# Substitutions in a minibinder against a WYL domain-containing protein

The starting design was a helical minibinder of 73 residues, modelled against a WYL domain-containing protein from Methanoculleus.

Target sequence, possibly one domain of the protein: MSLNLPDTWVKAAVEHVVVQILYRTPEGEIISREVEPDAIAFKGENVASLTGYAHADRALLQCFRPEQIIGFSPTGRQFRPPSGGKWEDLRPLYNSRGLAGRDW

Starting design: HLTLAEQIAIAVAIVDRLNRSGKVSKDLLIQLQLIIDELYDARDNPNATEGEIERLLSEFSEVQRQAEAEVRQ

A model of the two together, with the target as the first chain:
């Protein structure tokens, strides 16, 4: 059974896995981009944003609403986490949900 | 007179510039993006009021001022 999108984002952020995202822009365009997951923003109990950096341009923060993401593929590549990354804040969730032992 | 779509395009360009500066905190960039998301929702909602749109644009301007201050530091 595959992980849900928020759990896959947490797993990729903590394990520093580059992911390929297929997403729909508000204009309806479908874009593919490699991303370095870093954070999740909440609005109340709901996930408001899945956040990471463009792999090709690590200065560019990328924010996605969960419903914008229509495809997710972990790559076989890892990235070096940025200084000041928020992924450490996801470690308690990673641990409590047992994500180290889970399949993508 | 600017349409909501034109105002959103300007907001998106502002966030792109702030993002590319490399100086703005992630929290402020995320806040700006969340407001843009609400503006897109308002664009697509026939029941959205001018008051709500004005409130969102005012909130965007306030967070933008904070982000611009970080660019100058």
């Amino acid at each position: 059974m595959s992980l849900n999108l928020p759990d896959t984002w947490v797993k990729a952020a903590v394990e520093h896995v580059v992911v390929q995202i297929l997403y729909r822009t508000p204009e309806g365009e479908i874009i593919s981009r490699e991303v370095e997951p870093d954070a999740i923003a909440f609005k109340g109990e709901n996930v408001a944003s899945l956040t990471g950096y463009a792999h090709a341009d690590r200065a560019l923060l990328q924010c996605f609403r969960p419903e914008q993401i229509i495809g997710f593929s972990p790559t076989g590549r890892q990235f070096r986490p940025p200084s000041g990354g928020k992924w450490e804040d996801l470690r308690p969730l990673y641990n409590s949900r047992g994500l180290a032992g889970r399949d993508w | 007179h600017l349409t909501l779509a034109e105002q959103i395009a300007i907001a998106v360009a502002i966030v792109d510039r702030l993002n590319r500066s490399g100086k703005v905190s992630k929290d402020l960039l995320i806040q700006l993006q969340l407001i843009i998301d609400e503006l897109y929702d308002a664009r697509d909602n026939p029941n959205a009021t001018e008051g709500e749109i004005e409130r969102l644009l005012s909130e965007f301007s306030e967070v933008q001022r904070q982000a611009e201050a970080e660019v100058r530091q």

On the binder's first helix, Asn19 and Arg20 lay against target Leu60, and Arg20 paired with target Asp57. The second helix supplied most of the interface. Its Leu29, Ile30, Gln33 and Leu34 rested on the target's strands at Leu61, Thr51, Cys63 and Ala48, respectively, with salt bridges on either side.

All structures and outcomes here reflect a computational view of the interface, and none was measured in a laboratory.

## Trial 1: p.Tyr40Glu

Swapping in p.Tyr40Glu was predicted to leave the design a weaker binder. Binder Tyr40 had rested against Pro26 in a target loop, and the variant could not be placed reliably. Aromatic rings pack well against proline, a role that a charged glutamate probably could not fill. The starting design remained the current lead.

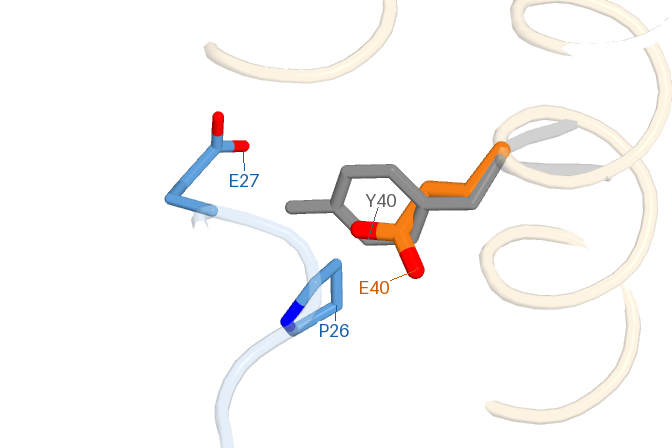
The p.Tyr40Glu variant laid onto the earlier pose, with the old side chain gray, the new one orange, and target Pro26 and Glu27 blue. The close-ups each come from a single predicted structure, whose polar contacts are dashed; a bond that most other predictions lack is treated as absent in the text.

## Trial 2: p.Lys26Arg

With p.Lys26Arg, predicted binding came out stronger than for the current lead. On the second helix, binder Lys26 had formed a salt bridge with target Asp38 and a hydrogen bond to target Tyr53. Arginine kept both and added packing against target Leu61. It gave up packing on target Tyr53 and a hydrogen bond to the backbone of target Gly84, and its charge lay close to the positive target Lys86.

Arginine's longer reach and broad guanidinium group may have outweighed those costs. The substitution was carried forward.

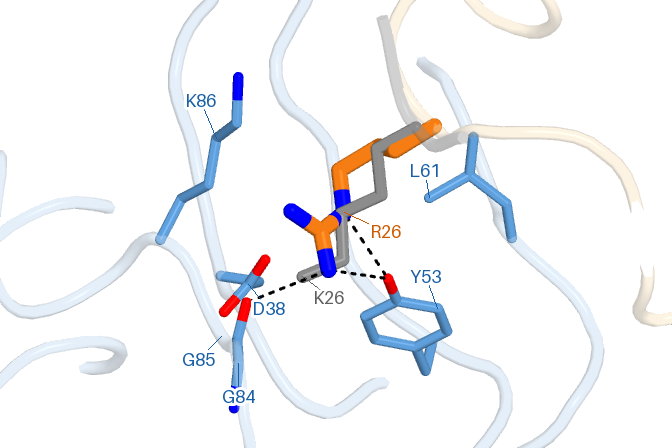
The p.Lys26Arg substitution among target Asp38, Tyr53, Leu61, Gly84 and Lys86.

## Trial 3: p.Tyr40Glu

When p.Tyr40Glu was computed against the current lead, now carrying Arg26, the outcome was strongly negative for binding. The ring that had met target Pro26 was again removed, and no dependable pose emerged. The arginine farther along the helix apparently could not compensate, and the variant was dropped.

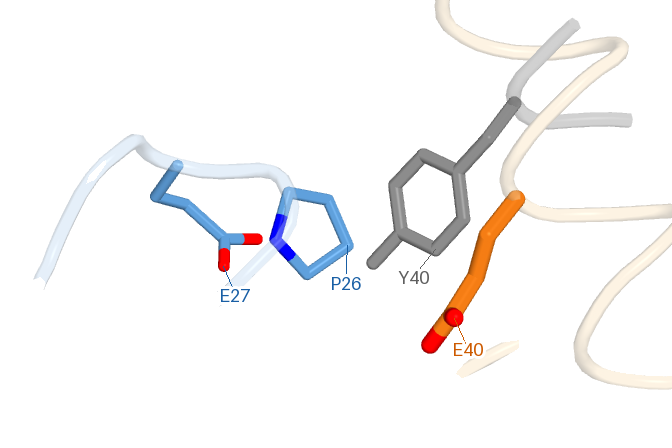
The p.Tyr40Glu substitution beside target Pro26 and Glu27.

## Trial 4: p.Asn19Phe

Variant p.Asn19Phe showed a large loss in predicted affinity and was discarded. Binder Asn19 had packed against target Leu60 and Leu61 while hydrogen bonding to the Leu61 backbone. A phenylalanine side chain cannot make that bond and may also have been too bulky, although the variant's placement was too uncertain to confirm this.

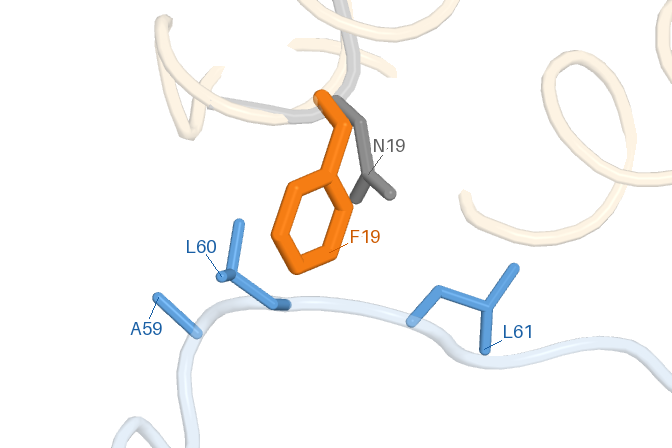
The p.Asn19Phe variant laid onto the earlier pose, near target Ala59, Leu60 and Leu61.

## Trial 5: p.Leu29Ile

The p.Leu29Ile variant was predicted to bind far more weakly than the current lead and was set aside. Binder Leu29 had leaned on target Leu61, whereas the variant had no well-defined binding position. Isoleucine is similarly hydrophobic but branches nearer the backbone and favors helices less, so shape or helix stability may have been responsible.

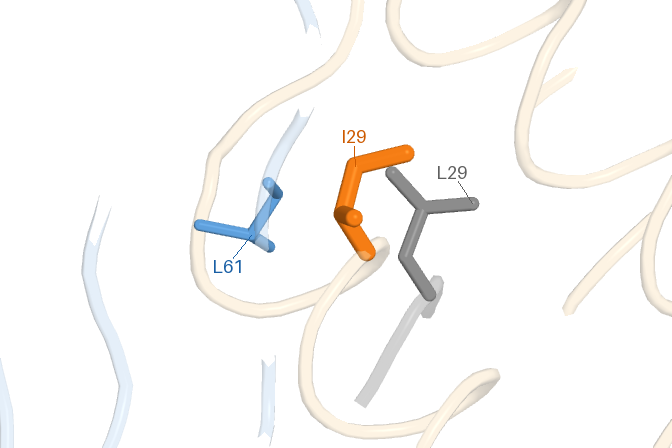
The p.Leu29Ile substitution next to target Leu61.

## Trial 6: p.Asn19Gly

The binder bearing p.Asn19Gly underperformed the current lead in the prediction and was not kept. Glycine only grazed target Ala59, losing asparagine's packing and hydrogen bond. Binder Arg26 and Leu29 also lost contact with target Leu61, although Arg26 gained packing on target Tyr53. This suggested that Asn19 helped seat other binder residues around Leu61.

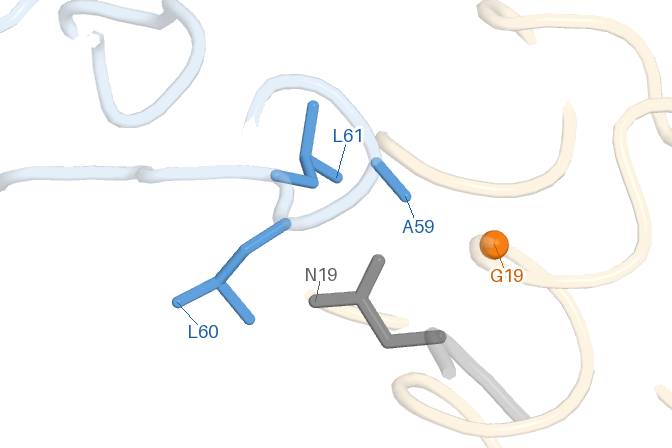
The p.Asn19Gly substitution with target Ala59, Leu60 and Leu61.

## Trial 7: p.Arg43His

Introducing p.Arg43His was predicted to make a much weaker binder. Arg43, on the binder's second helix, had formed a salt bridge with Glu27 in a target loop, and the variant yielded no trustworthy pose. Histidine is shorter and mostly uncharged at neutral pH, so reach or charge may have mattered. Arginine stayed.

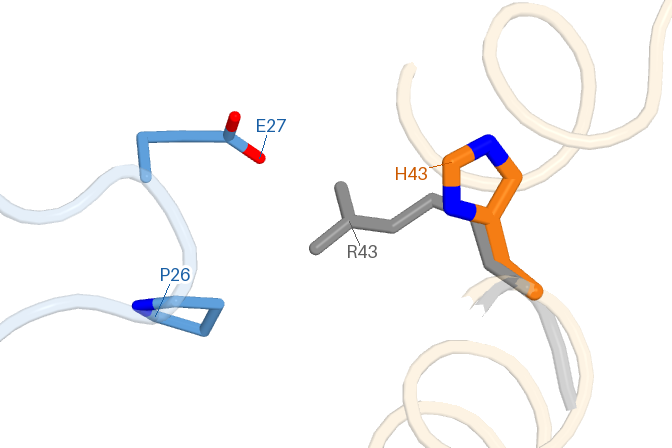
The p.Arg43His variant laid onto the earlier pose, beside target Pro26 and Glu27.

## Trial 8: p.Glu38Gly

With p.Glu38Gly, modelled binding came out weaker than for the current lead. Binder Glu38 had paired with Lys43 on a target strand, while glycine made no lasting contact. Losing the charge pair was a plausible cause, and glycine's flexibility may also have loosened the second helix. The current lead was unchanged.

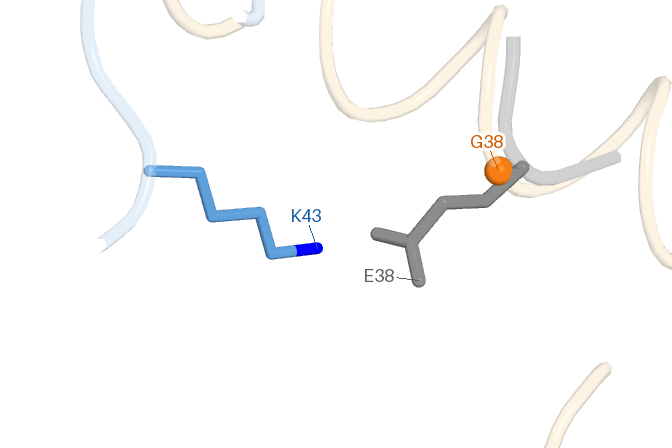
The p.Glu38Gly substitution near target Lys43.

## Trial 9: p.Asp37Trp

For p.Asp37Trp, the computed outcome against the current lead was positive for binding. Binder Asp37 had packed only against target Arg65. Tryptophan kept that contact and spread from the second helix across target Ser49, Cys63 and Phe64.

Elsewhere, binder Leu34 lost its contact with target Ala48, and binder Glu38 lost its salt bridge to target Lys43. The large indole ring probably buried enough of the strand surface to repay these losses. Trp37 joined Arg26 in the current lead.

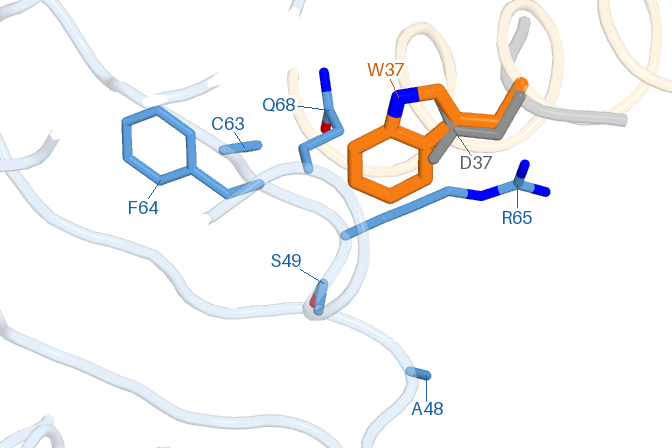
The p.Asp37Trp substitution among target Ala48, Ser49, Cys63, Phe64, Arg65 and Gln68.

## Trial 10: p.Asn19Thr

Variant p.Asn19Thr gave a large drop in computed affinity and was discarded. Threonine still touched target Leu61 but lacked the hydrogen bond to its backbone and the packing on target Leu60. Binder Arg26 also left Leu61.

Contacts gained by binder Asp27, Gln33 and Arg43, with target Lys86, Cys63 and Pro26 respectively, did not compensate. Polarity alone seemed insufficient here, perhaps because threonine's hydroxyl does not reach as far as asparagine's amide.

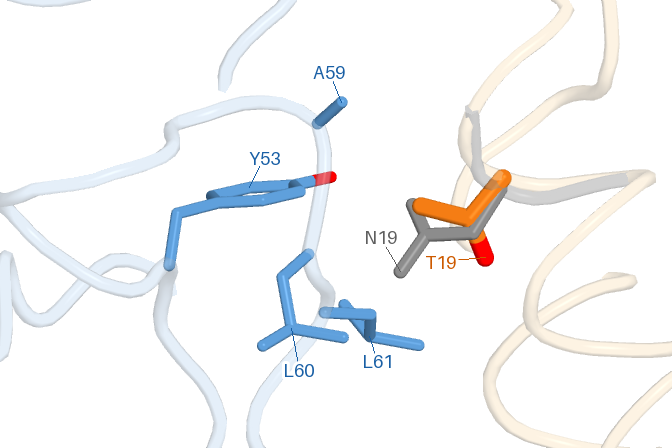
The p.Asn19Thr substitution, with the old binder laid onto the new pose, near target Tyr53, Ala59, Leu60 and Leu61.

## Trial 11: p.Tyr40Asn

Compared with the current lead, the p.Tyr40Asn variant was expected to bind far more weakly. It could not be positioned with confidence, so its contacts were unknown. A small polar amide was probably a poor replacement for the broad ring against target Pro26. Tyrosine was retained.

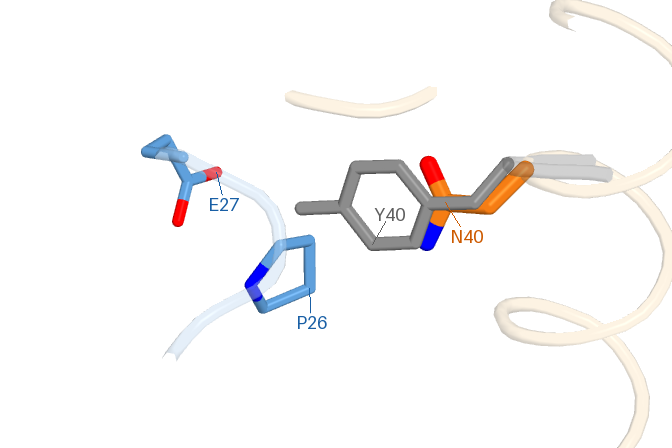
The p.Tyr40Asn substitution beside target Pro26 and Glu27.

## Trial 12: p.Tyr40Ile

The binder bearing p.Tyr40Ile fell short of the current lead in predicted binding and was dropped. Unlike tyrosine, isoleucine held no consistent contact with Pro26 or any other target residue. Together with the glutamate and asparagine results, this suggested that the site needed tyrosine's reach or flat face, beyond simple hydrophobicity.

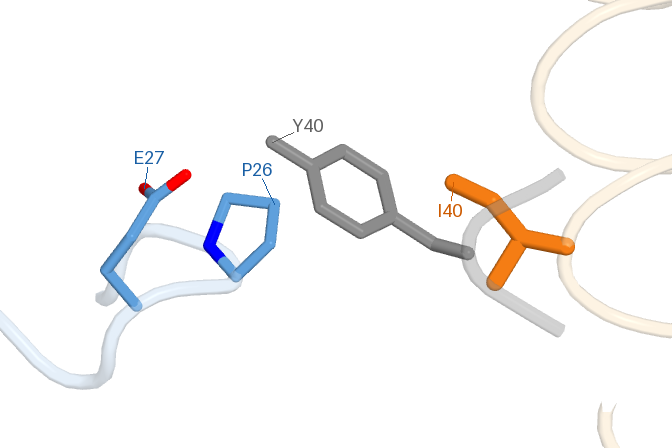
The p.Tyr40Ile substitution with target Pro26 and Glu27.

## Trial 13: p.Arg43Val

Swapping in p.Arg43Val was predicted to weaken the binder, and it was not carried forward. In the current lead, binder Arg43 only brushed target Pro26, and valine made no persistent contact. Binder Asp27, Leu34 and Glu38 even regained their contacts with target Lys86, Ala48 and Lys43.

The contacts therefore did not explain the result. Valine and histidine both favor helices less than arginine does and lack its steady positive charge, either of which might have contributed.

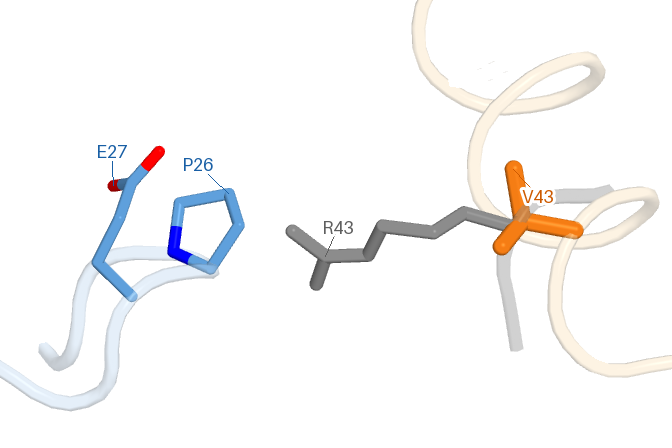
The p.Arg43Val substitution near target Pro26 and Glu27.

## Trial 14: p.Asn19Val

With p.Asn19Val, computed binding came out weaker than for the current lead. Valine preserved the packing on target Leu60 and Leu61, and binder Gln33 and Leu34 gained contacts with target Cys63 and Ala48. The hydrogen bond to the Leu61 backbone was missing, however, which pointed to that bond as asparagine's likely advantage. Asn19 stayed.

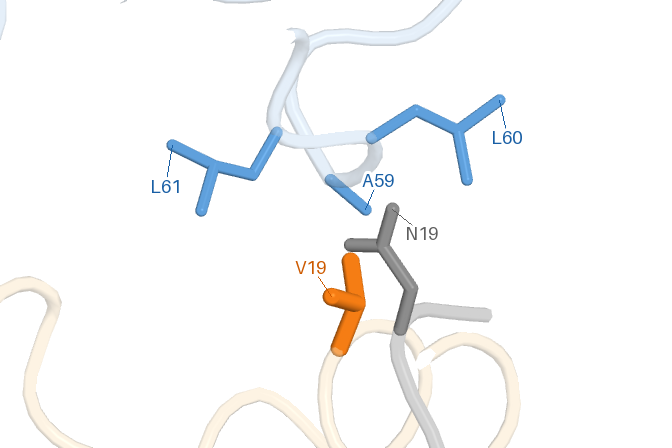
The p.Asn19Val substitution beside target Ala59, Leu60 and Leu61.

## Trial 15: p.Asn19Glu

Computed against the current lead, p.Asn19Glu was strongly negative for binding and was discarded. No reliable pose was found. Asparagine's amide can donate a hydrogen bond but a carboxylate cannot, and a charge beside target Leu60 and Leu61 would probably be costly to bury.

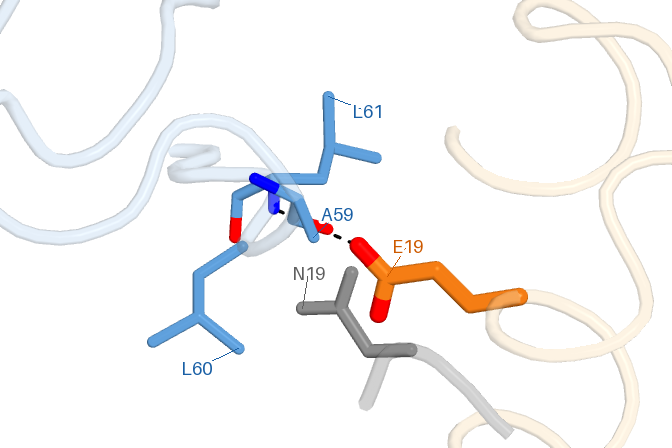
The p.Asn19Glu substitution near target Ala59, Leu60 and Leu61.

## Trial 16: p.Glu38Asp

Variant p.Glu38Asp showed a large gain in predicted affinity. In the current lead, binder Glu38 had lacked a stable partner since Trp37 arrived. Aspartate restored the salt bridge to target Lys43, and binder Leu34 again packed against target Ala48. Being one methylene shorter, aspartate may have placed the same charge better for the pose adopted with tryptophan. The substitution was kept.

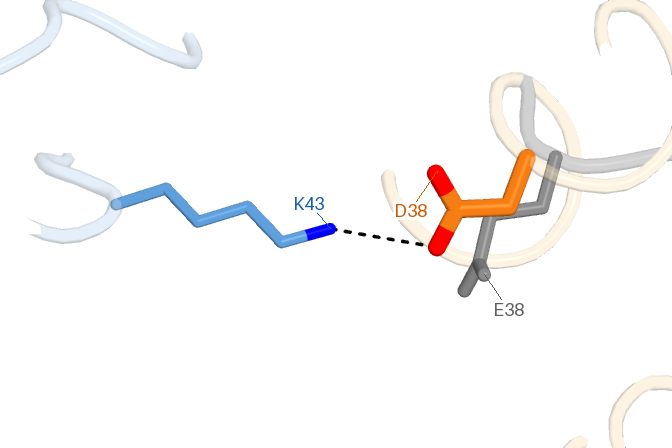
The p.Glu38Asp substitution next to target Lys43.

## The design with p.Lys26Arg, p.Asp37Trp and p.Glu38Asp

The best design overall carried these three substitutions. Its interface was modelled with confidence, and it was predicted to bind far better than the starting design.

Final sequence: HLTLAEQIAIAVAIVDRLNRSGKVSRDLLIQLQLIIWDLYDARDNPNATEGEIERLLSEFSEVQRQAEAEVRQ

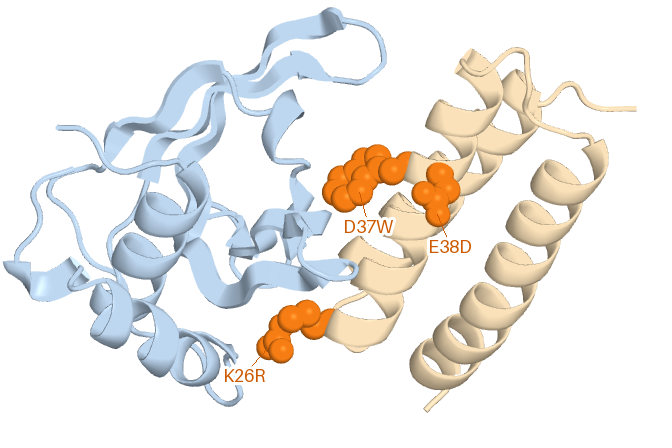
The whole final complex, with the target pale blue, the binder pale orange and the side chains that differ from the start as orange spheres.

## What the target favors in a binder

Around target Leu61, the predictions favored precise shapes: asparagine at binder position 19 for its hydrogen bond to the target backbone, leucine at 29 for packing, and arginine at 26, which also reached target Asp38 and Tyr53. Along the strands, they favored a large aromatic side chain at binder position 37 and, alongside that tryptophan, a short acid at 38 facing target Lys43. Tyrosine was preferred at binder position 40, where in the final model it packed on target Pro26 and hydrogen bonded to target Glu27. Binder Arg20, Ile30, Leu34 and Asp41 completed the interface but were never varied.

The predictions argued against replacing the binder's amide at position 19 or its ring at 40, introducing isoleucine at 29, or stripping the acid from 38. They also favored keeping binder Arg43 over histidine or valine, even though it made no firm contact in the final complex.